# A minibinder on the loops of a pterin diphosphokinase

The binder covers a surface made mostly of loops, bordered by β-strands, on 2-amino-4-hydroxy-6-hydroxymethyldihydropteridine diphosphokinase from Anaerolineae. All structures and binding effects described here are inferred by computation, not observed in experiments.

Target sequence: MENNRAILLLGSNIQREKNIRSALDFFQQNTQILRRSAVWETEAVGSSGPNFLNVALEIATDLEISAIKSELVQPIENRLGRVRTADKNAPRTIDVDLIIFNNRVLDEGLWTKAFMALPIAELLPALPHPRTALPLSEVASQLKSSAFAEPFEFV

Starting binder, a helical protein of 89 residues: SLEELFREAQEILDERGRNLTPESIEEIAEEMAELWRRAEPEDREIFIRFAQAYFAFLLEMGEGGVEDPAVLDALKERLEEAVERLRAQ

Predicted structure:
């Protein structure tokens, strides 16, 4: 039995269905996926870039945080993210972010960004906000009312 | 700080929430009440709400996936009692 549980957020806004599918295949082959969220279509933050597809994964692993980043996150981002430009707001083939490790929130954007909260709330709906005690499902619902985020039919 | 108290509460609950008995629920409640006592007066109400919400979250995520409202209610009752004992002192 793997001792650690992690929540990863995947995102893509270029060839996004293909790149999300490729990333999901990579994780399926290289780790134990416990659950995944629906795929969400979300607007790009602070730019005119294309909309993202986002999906959250819950994995079981013996890897610690740094090894998750070096052995899982970096390899898939390198494989799919080789289109480089000087524009930091350019379309992204794949983003993979480690958001939660063993119920500890590592990225506080979870509580403020719909593209992060909505897919992760499907996996951990009752996780309480550290300052208000509101469940993540309620936080996500509030964020959805003020941002474009809709379920995407992914096959 | 309040953030440190939340982290301490999470650690206690993560550790002790695996094998719940009436005795372990009492022990959890007493440890939460001691953390509550260390909080600034203005932070004490939110600390209690967070501790209860995190315990409820763990019950939803626990082995077997079964929620048991009686267990959550037991923790709430024991915590209220422990806090009242500390307030009376």

Initially, binder helix 3 lies along the target loop from Leu124 to Thr132, while helix 1 meets Pro130 and Arg131. Each trial mutates the best binder so far, called the reference.

## The loop from Pro125 to Ala133

Predicted affinity following Arg49→Ala/Tyr54→Glu is much lower than the reference's. In helix 3, Arg49 only grazes target Ala133, whereas Tyr54 rests against target Pro128. The variant has no reliable pose. Trading an aromatic ring for a charge beside proline is a plausible cause, though the two mutations are not separated.

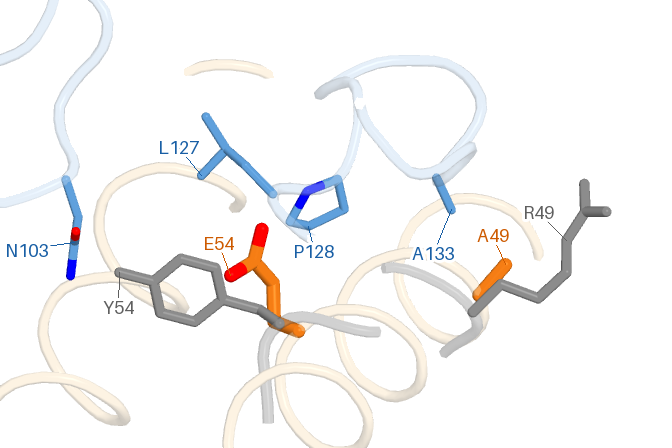
Arg49→Ala/Tyr54→Glu overlaid on the reference pose, with old side chains gray, new ones orange, and target Asn103, Leu127, Pro128 and Ala133 blue. These views use one predicted model apiece and draw its polar contacts as dashes; the discussion ignores those that don't recur across predictions.

If Glu11→Ser/Ile46→Tyr is tested, it is expected to come out behind the reference. Position 11, in helix 1, has no lasting target contact either way. Ile46, in helix 3, touches target Arg131 and Thr132, and tyrosine keeps only Arg131. The ring may fit poorly, or losing helix-friendly glutamate may matter.

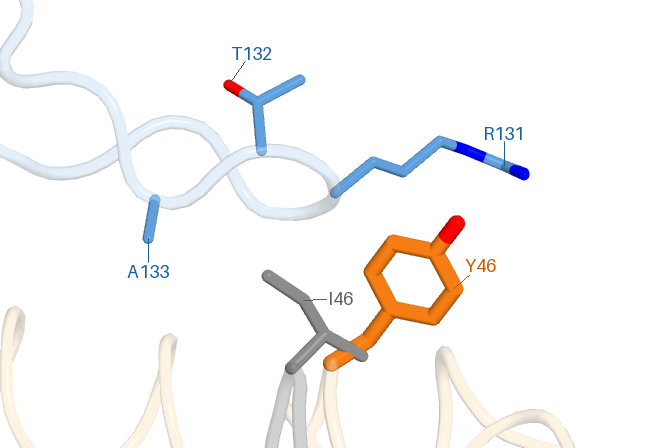
Ile46→Tyr beside target Arg131, Thr132 and Ala133.

The Glu3→Tyr/Phe6→Tyr/Tyr54→Arg variant is predicted to bind far less tightly. In the reference, Glu3 forms a salt bridge with target Arg131, and Phe6 and Tyr54 cover target Pro130 and Pro128, respectively. No dependable pose emerges, and any of the three mutations could contribute.

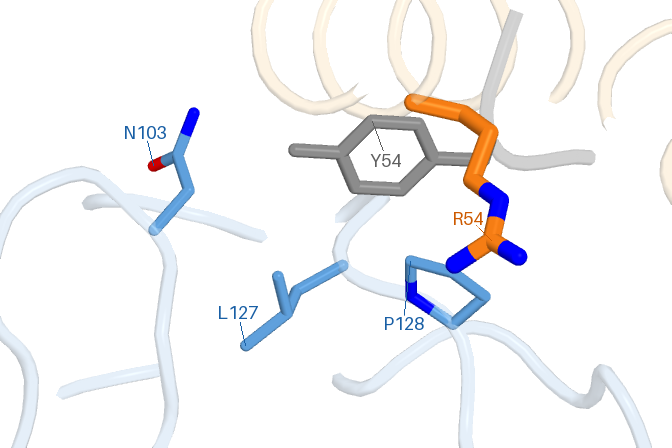
Tyr54→Arg near target Asn103, Leu127 and Pro128.

Computed affinity following Ile46→Thr is essentially unchanged, and the reference stays. Threonine keeps target Arg131 but loses Thr132, while binder Tyr54 gains target Asn103. Tyrosine at position 46 also loses Thr132, so that contact alone is unlikely to explain the earlier decline.

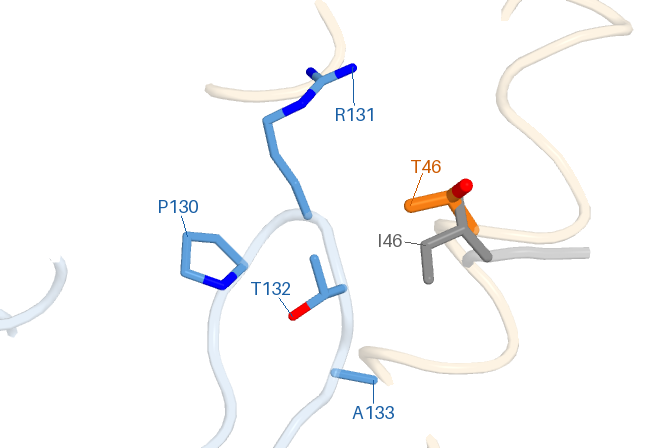
Ile46→Thr beside target Pro130, Arg131, Thr132 and Ala133.

Glu3→Gln/Glu60→Phe is expected to fall far behind the reference. Neutral glutamine gives up the salt bridge to target Arg131. Late in helix 3, phenylalanine lies against target Pro125, where glutamate only brushed Ala126. This added nonpolar contact does not rescue a variant that loses two negative charges.

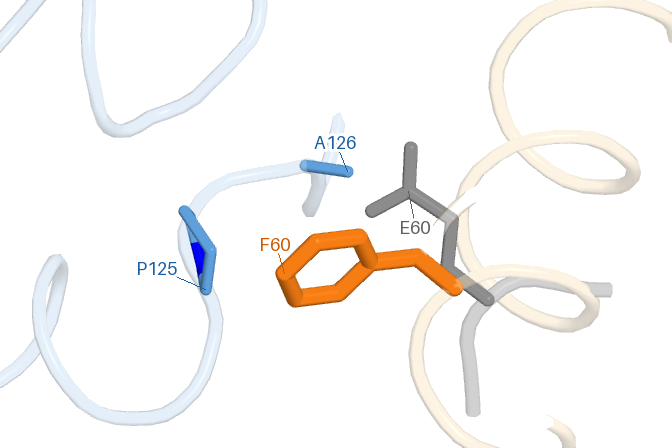
Glu60→Phe near target Pro125 and Ala126.

## The middle of helix 3

The Ala53→Gly variant is predicted to bind more tightly and becomes the reference. Alanine presses on target Pro128, whereas glycine only skims target residues 126 to 128, and the pose shifts. Binder Asp14 gains a hydrogen bond to target Asn103, and Phe6 reaches target Arg131. Binder Phe50 exchanges Pro130 for Ala133, and Phe57 releases Ala126 and Pro128. Glycine usually destabilizes helices, but removing the methyl group may let this one seat better against the loop.

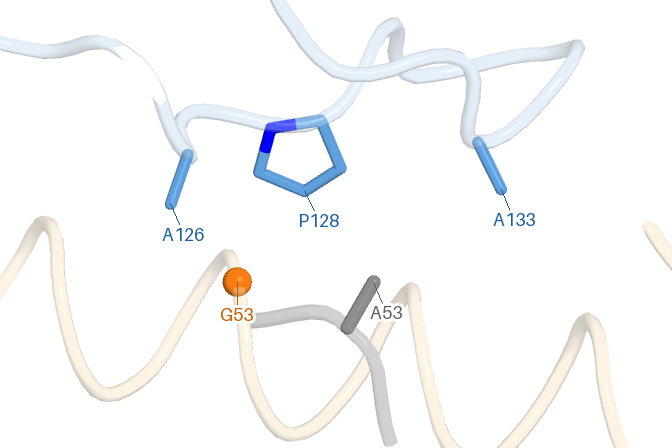
Ala53→Gly facing target Ala126, Pro128 and Ala133.

Modelled affinity following Gly53→Val/Leu58→Thr is much lower. Valine puts bulk where glycine leaves room for target Pro128, and threonine replaces a leucine that contacts target Asn103. No convincing pose is found. Crowding is plausible, and both new residues are β-branched, which helices accommodate poorly.

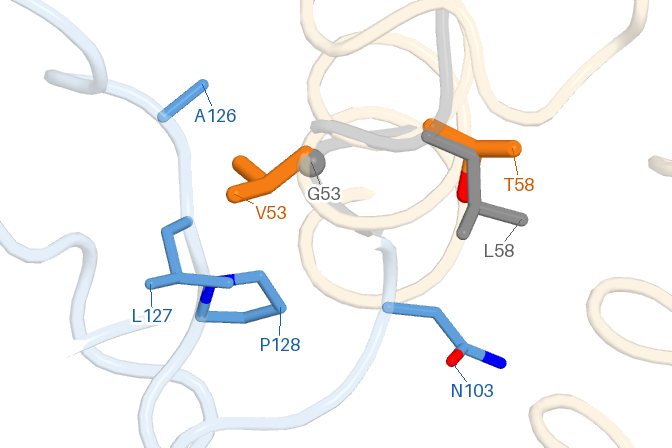
Gly53→Val/Leu58→Thr overlaid on the reference pose near target Asn103, Ala126, Leu127 and Pro128.

If tested, Phe57→Asn/Glu60→Trp is expected to trail the reference by a wide margin. Phe57 spans target Ile100, Asn103, Leu124 and Leu127, of which asparagine retains only Leu127. Glu60 now has a backbone-mediated hydrogen bond with target Arg5 and touches Leu124, while tryptophan lies on Arg35 and Pro125 instead. Uncovering the hydrophobic patch beneath Phe57 probably contributes.

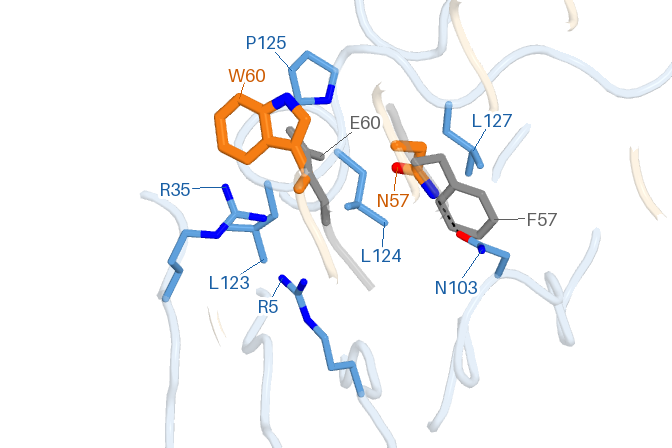
Phe57→Asn/Glu60→Trp among target Arg5, Arg35, Asn103, Leu124, Pro125 and Leu127.

The Glu3→Asp variant is predicted to bind about as tightly as the reference and is not kept. In the shifted pose, Glu3 rests against target Arg131 without a salt bridge. The shorter aspartate keeps the charge but hardly reaches the arginine, suggesting that close contact here matters little.

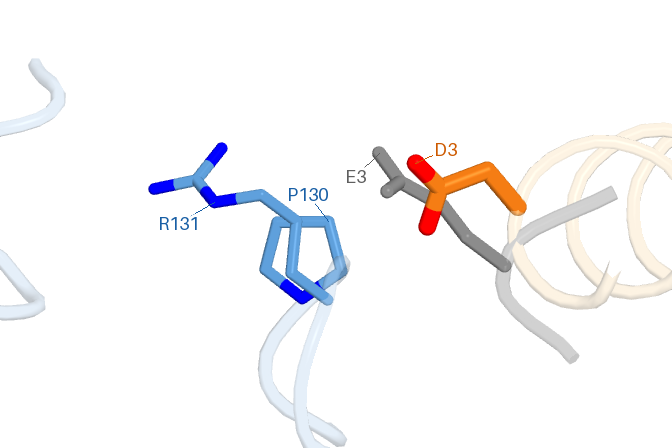
Glu3→Asp near target Pro130 and Arg131.

Predicted affinity following Tyr54→Met/Phe57→Lys drops sharply. The mutations remove the ring on target Pro128 and the ring over target Ile100, Leu124 and Leu127, and the binder cannot be placed with confidence. Methionine lacks a flat face, and lysine would bring charge to a nonpolar patch.

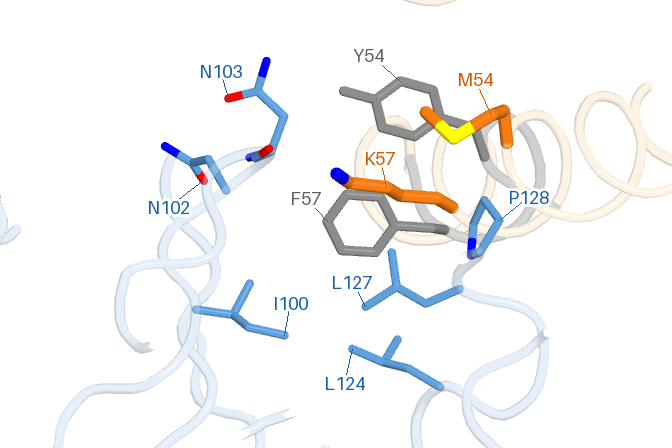
Tyr54→Met/Phe57→Lys overlaid on the reference pose near target Ile100, Asn103, Leu124, Leu127 and Pro128.

## Contacts around Pro128 and Asn103

Phe6→Gln/Gly53→Asp is expected to come out far behind the reference. Glutamine replaces packing on target Arg131 and Ala133 with a hydrogen bond to the Pro130 backbone, and aspartate sits against target Pro128. The pose shifts, and binder Phe50 returns from Ala133 to Pro130. Binder Asp14 loses its bond to target Asn103, although Gln10 gains one to that residue's backbone. This partial reversal of the glycine rearrangement fits a need for space at position 53, but the lost ring may also matter.

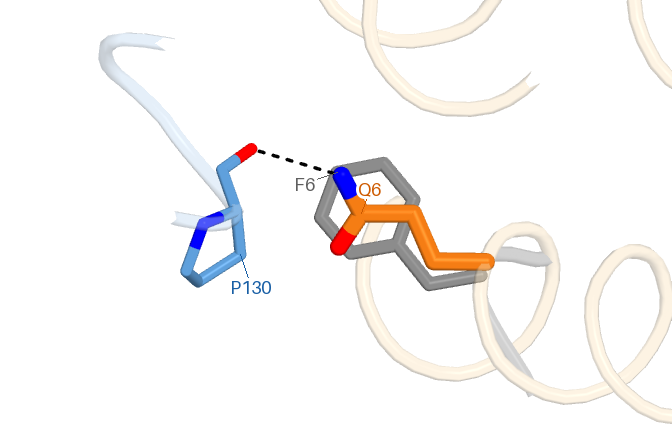
Phe6→Gln near target Pro130, with the old binder overlaid on the new pose.

The Phe50→Ile/Glu63→Asp variant is predicted to bind much less tightly. Phe50 bridges target Pro128 and Ala133, while isoleucine reaches only Ala133. In the loop after helix 3, aspartate loses glutamate's faint contact with target Asn102 and Asn103. New hydrogen bonds from binder Arg18 and Glu60 do not compensate, and lost proline coverage seems the likelier cause.

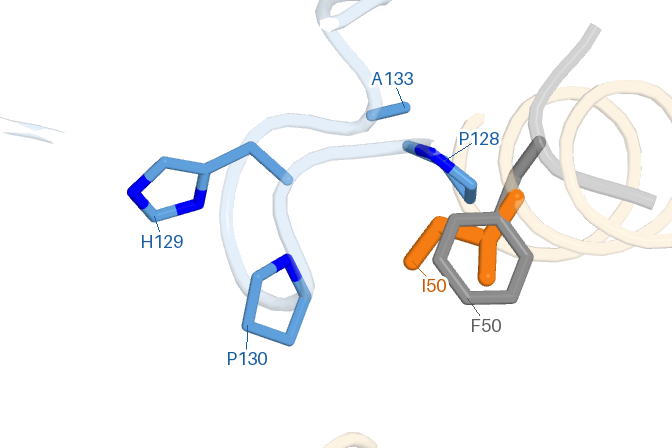
Phe50→Ile beside target Pro128, His129, Pro130 and Ala133.

Computed affinity following Asp14→Glu/Glu63→Met/Ala74→Arg is higher, and all three mutations enter the reference. In helix 1, the longer Glu14 preserves the hydrogen bond to target Asn103. Neither Met63 nor position 74, in helix 4, holds a lasting target contact. Binder Arg49 gains a hydrogen bond to the target Thr132 backbone and packs against Ala133, while Glu3 leaves Arg131. The gain cannot be assigned to one mutation.

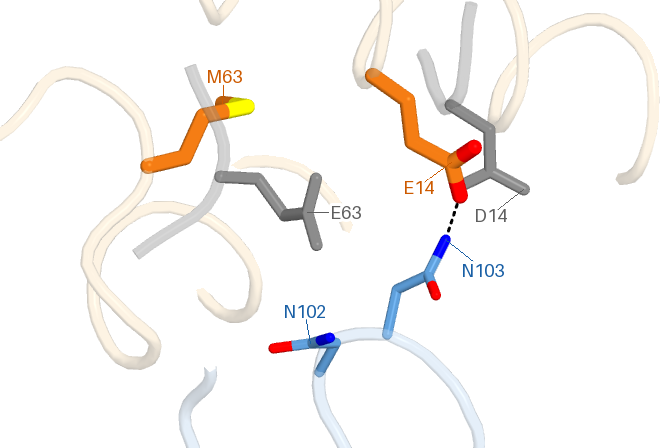
Asp14→Glu/Glu63→Met near target Asn102 and Asn103.

If Phe50→Ala is tested, it is expected to finish far behind the reference. Alanine scarcely reaches target Pro128 and Ala133, both covered by the ring, and binder Ile46 loses Thr132 and Ala133. Binder Gln10, Arg18 and Glu60 gain hydrogen bonds to the target backbone without offsetting the loss. This single mutation isolates the importance of Phe50.

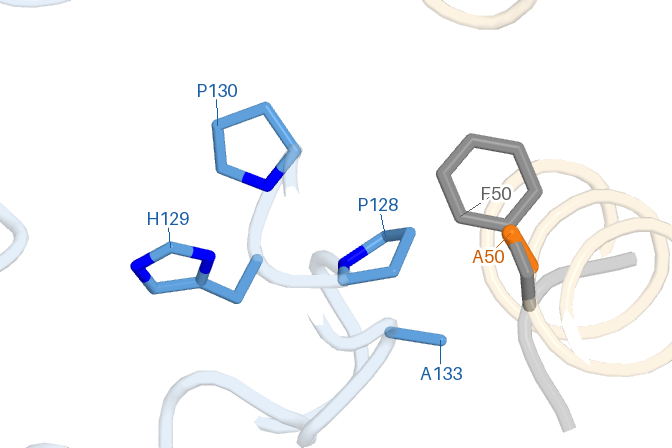
Phe50→Ala beside target Pro128, His129, Pro130 and Ala133.

The Phe6→Tyr variant is predicted to bind about as tightly as the reference, which is retained. Both rings lie on target Pro130 and Arg131, although binder Glu60 loses a contact with target Pro125. The hydroxyl appears tolerated, making it an unlikely sole cause of the earlier Glu3→Tyr/Phe6→Tyr/Tyr54→Arg result.

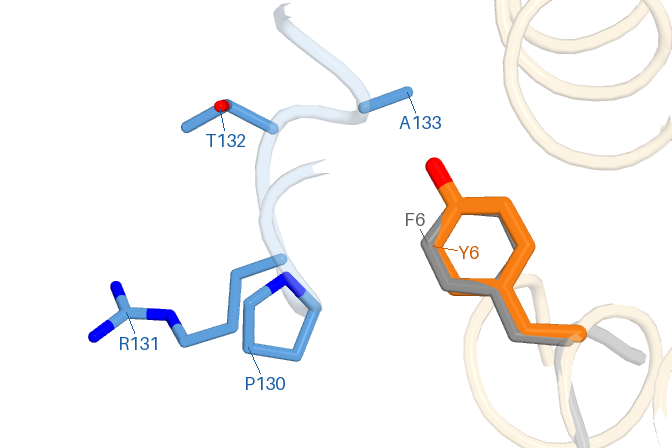
Phe6→Tyr beside target Pro130, Arg131, Thr132 and Ala133.

## The binder's periphery and the target's strands

Modelled affinity following Asn19→Asp/Gly64→Leu is higher, and the variant becomes the reference. Both positions lie in binder loops and make no sustained target contact before or after. Elsewhere, binder Met63, Glu3 and Phe6 gain target Asn102, Arg131 and Ala133, respectively. Binder Ile46 loses Thr132 and Ala133, and Arg49 loses its hydrogen bond. Leucine may restrain the loop carrying Met63, but the contacts leave the cause unresolved.

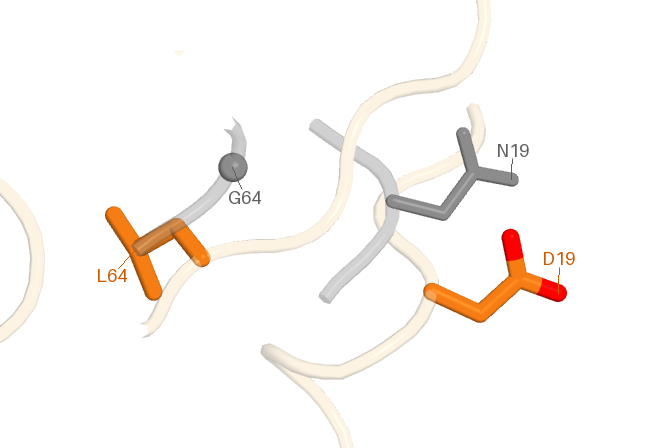
Asn19→Asp/Gly64→Leu, with no target residue close enough to be drawn.

Glu26→Asp is expected to come out level with the reference and is not adopted. This helix 2 position stays clear of the target in both forms, and the charge is conserved.

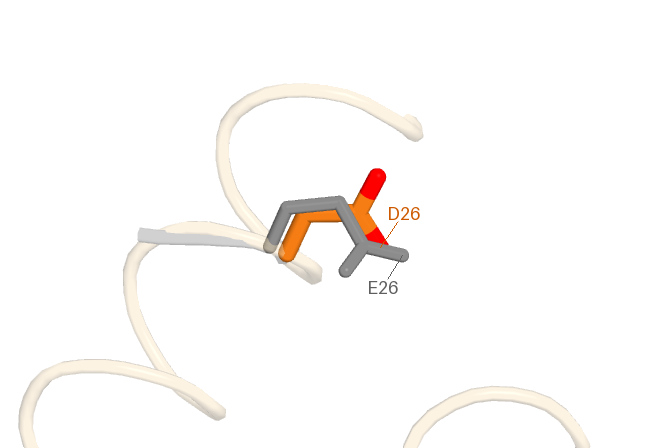
Glu26→Asp, with no target residue close enough to be drawn.

The Glu60→Leu/Met61→Tyr variant is predicted to bind far less tightly. In the reference, Glu60 has its backbone-mediated bond with target Arg5 and touches Leu124, while Met61 fits among target Arg5, Ile7, Asn102 and Leu124. The variant yields no reliable pose. A rigid ring may not fit where flexible methionine does, and removing an acid near arginine may add to the cost.

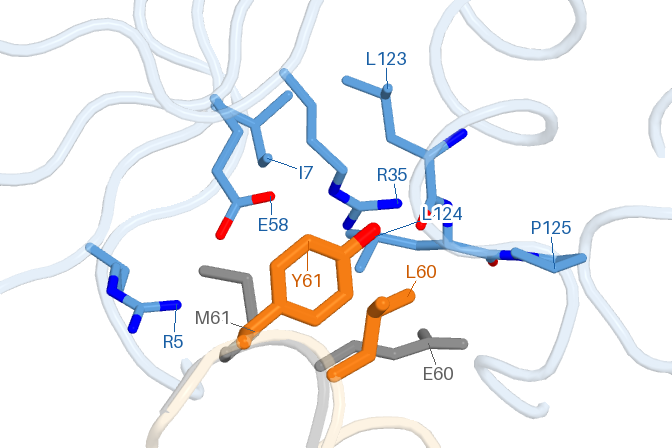
Glu60→Leu/Met61→Tyr overlaid on the reference pose near target Arg5, Ile7, Arg35, Leu124 and Pro125.

## What the target wants from a binder

The best design carries Asp14→Glu/Asn19→Asp/Ala53→Gly/Glu63→Met/Gly64→Leu/Ala74→Arg. It is predicted to bind far better than the starting binder, with a confidently modelled interface.

Final sequence: SLEELFREAQEILEERGRDLTPESIEEIAEEMAELWRRAEPEDREIFIRFAQGYFAFLLEMGMLGVEDPAVLDRLKERLEEAVERLRAQ

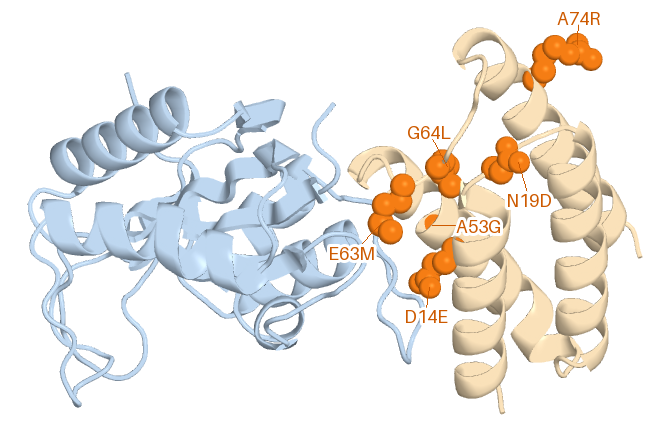
The final complex, with the target pale blue, the binder pale orange, and side chains that differ from the start as orange spheres.

The predictions favor an aromatic face on helix 3: Phe50 across target Pro128 and Ala133, Tyr54 on Pro128, and Phe57 over Asn103, Leu124 and Leu127. Among these rings they favor glycine at position 53, apparently to leave room for the target loop. Single mutations support Phe50 and Gly53, whereas the evidence for Tyr54 and Phe57 comes from combinations.

Around this core, the favored binder has phenylalanine or tyrosine at position 6 near target Arg131, an acid at position 14 bonding to Asn103, and Glu60 and a flexible Met61 near Arg5 and Leu124. Met63 adds contact with target Asn102 and Asn103. Binder positions 3 and 46 tolerate aspartate and threonine, respectively.

The predictions argue against shrinking the helix 3 rings or making them polar or charged, and against filling position 53. Every variant with a hydrophobic residue replacing Glu60 also fares poorly, though always alongside another mutation. Extra peripheral hydrogen bonds are not predicted to make up for lost nonpolar packing.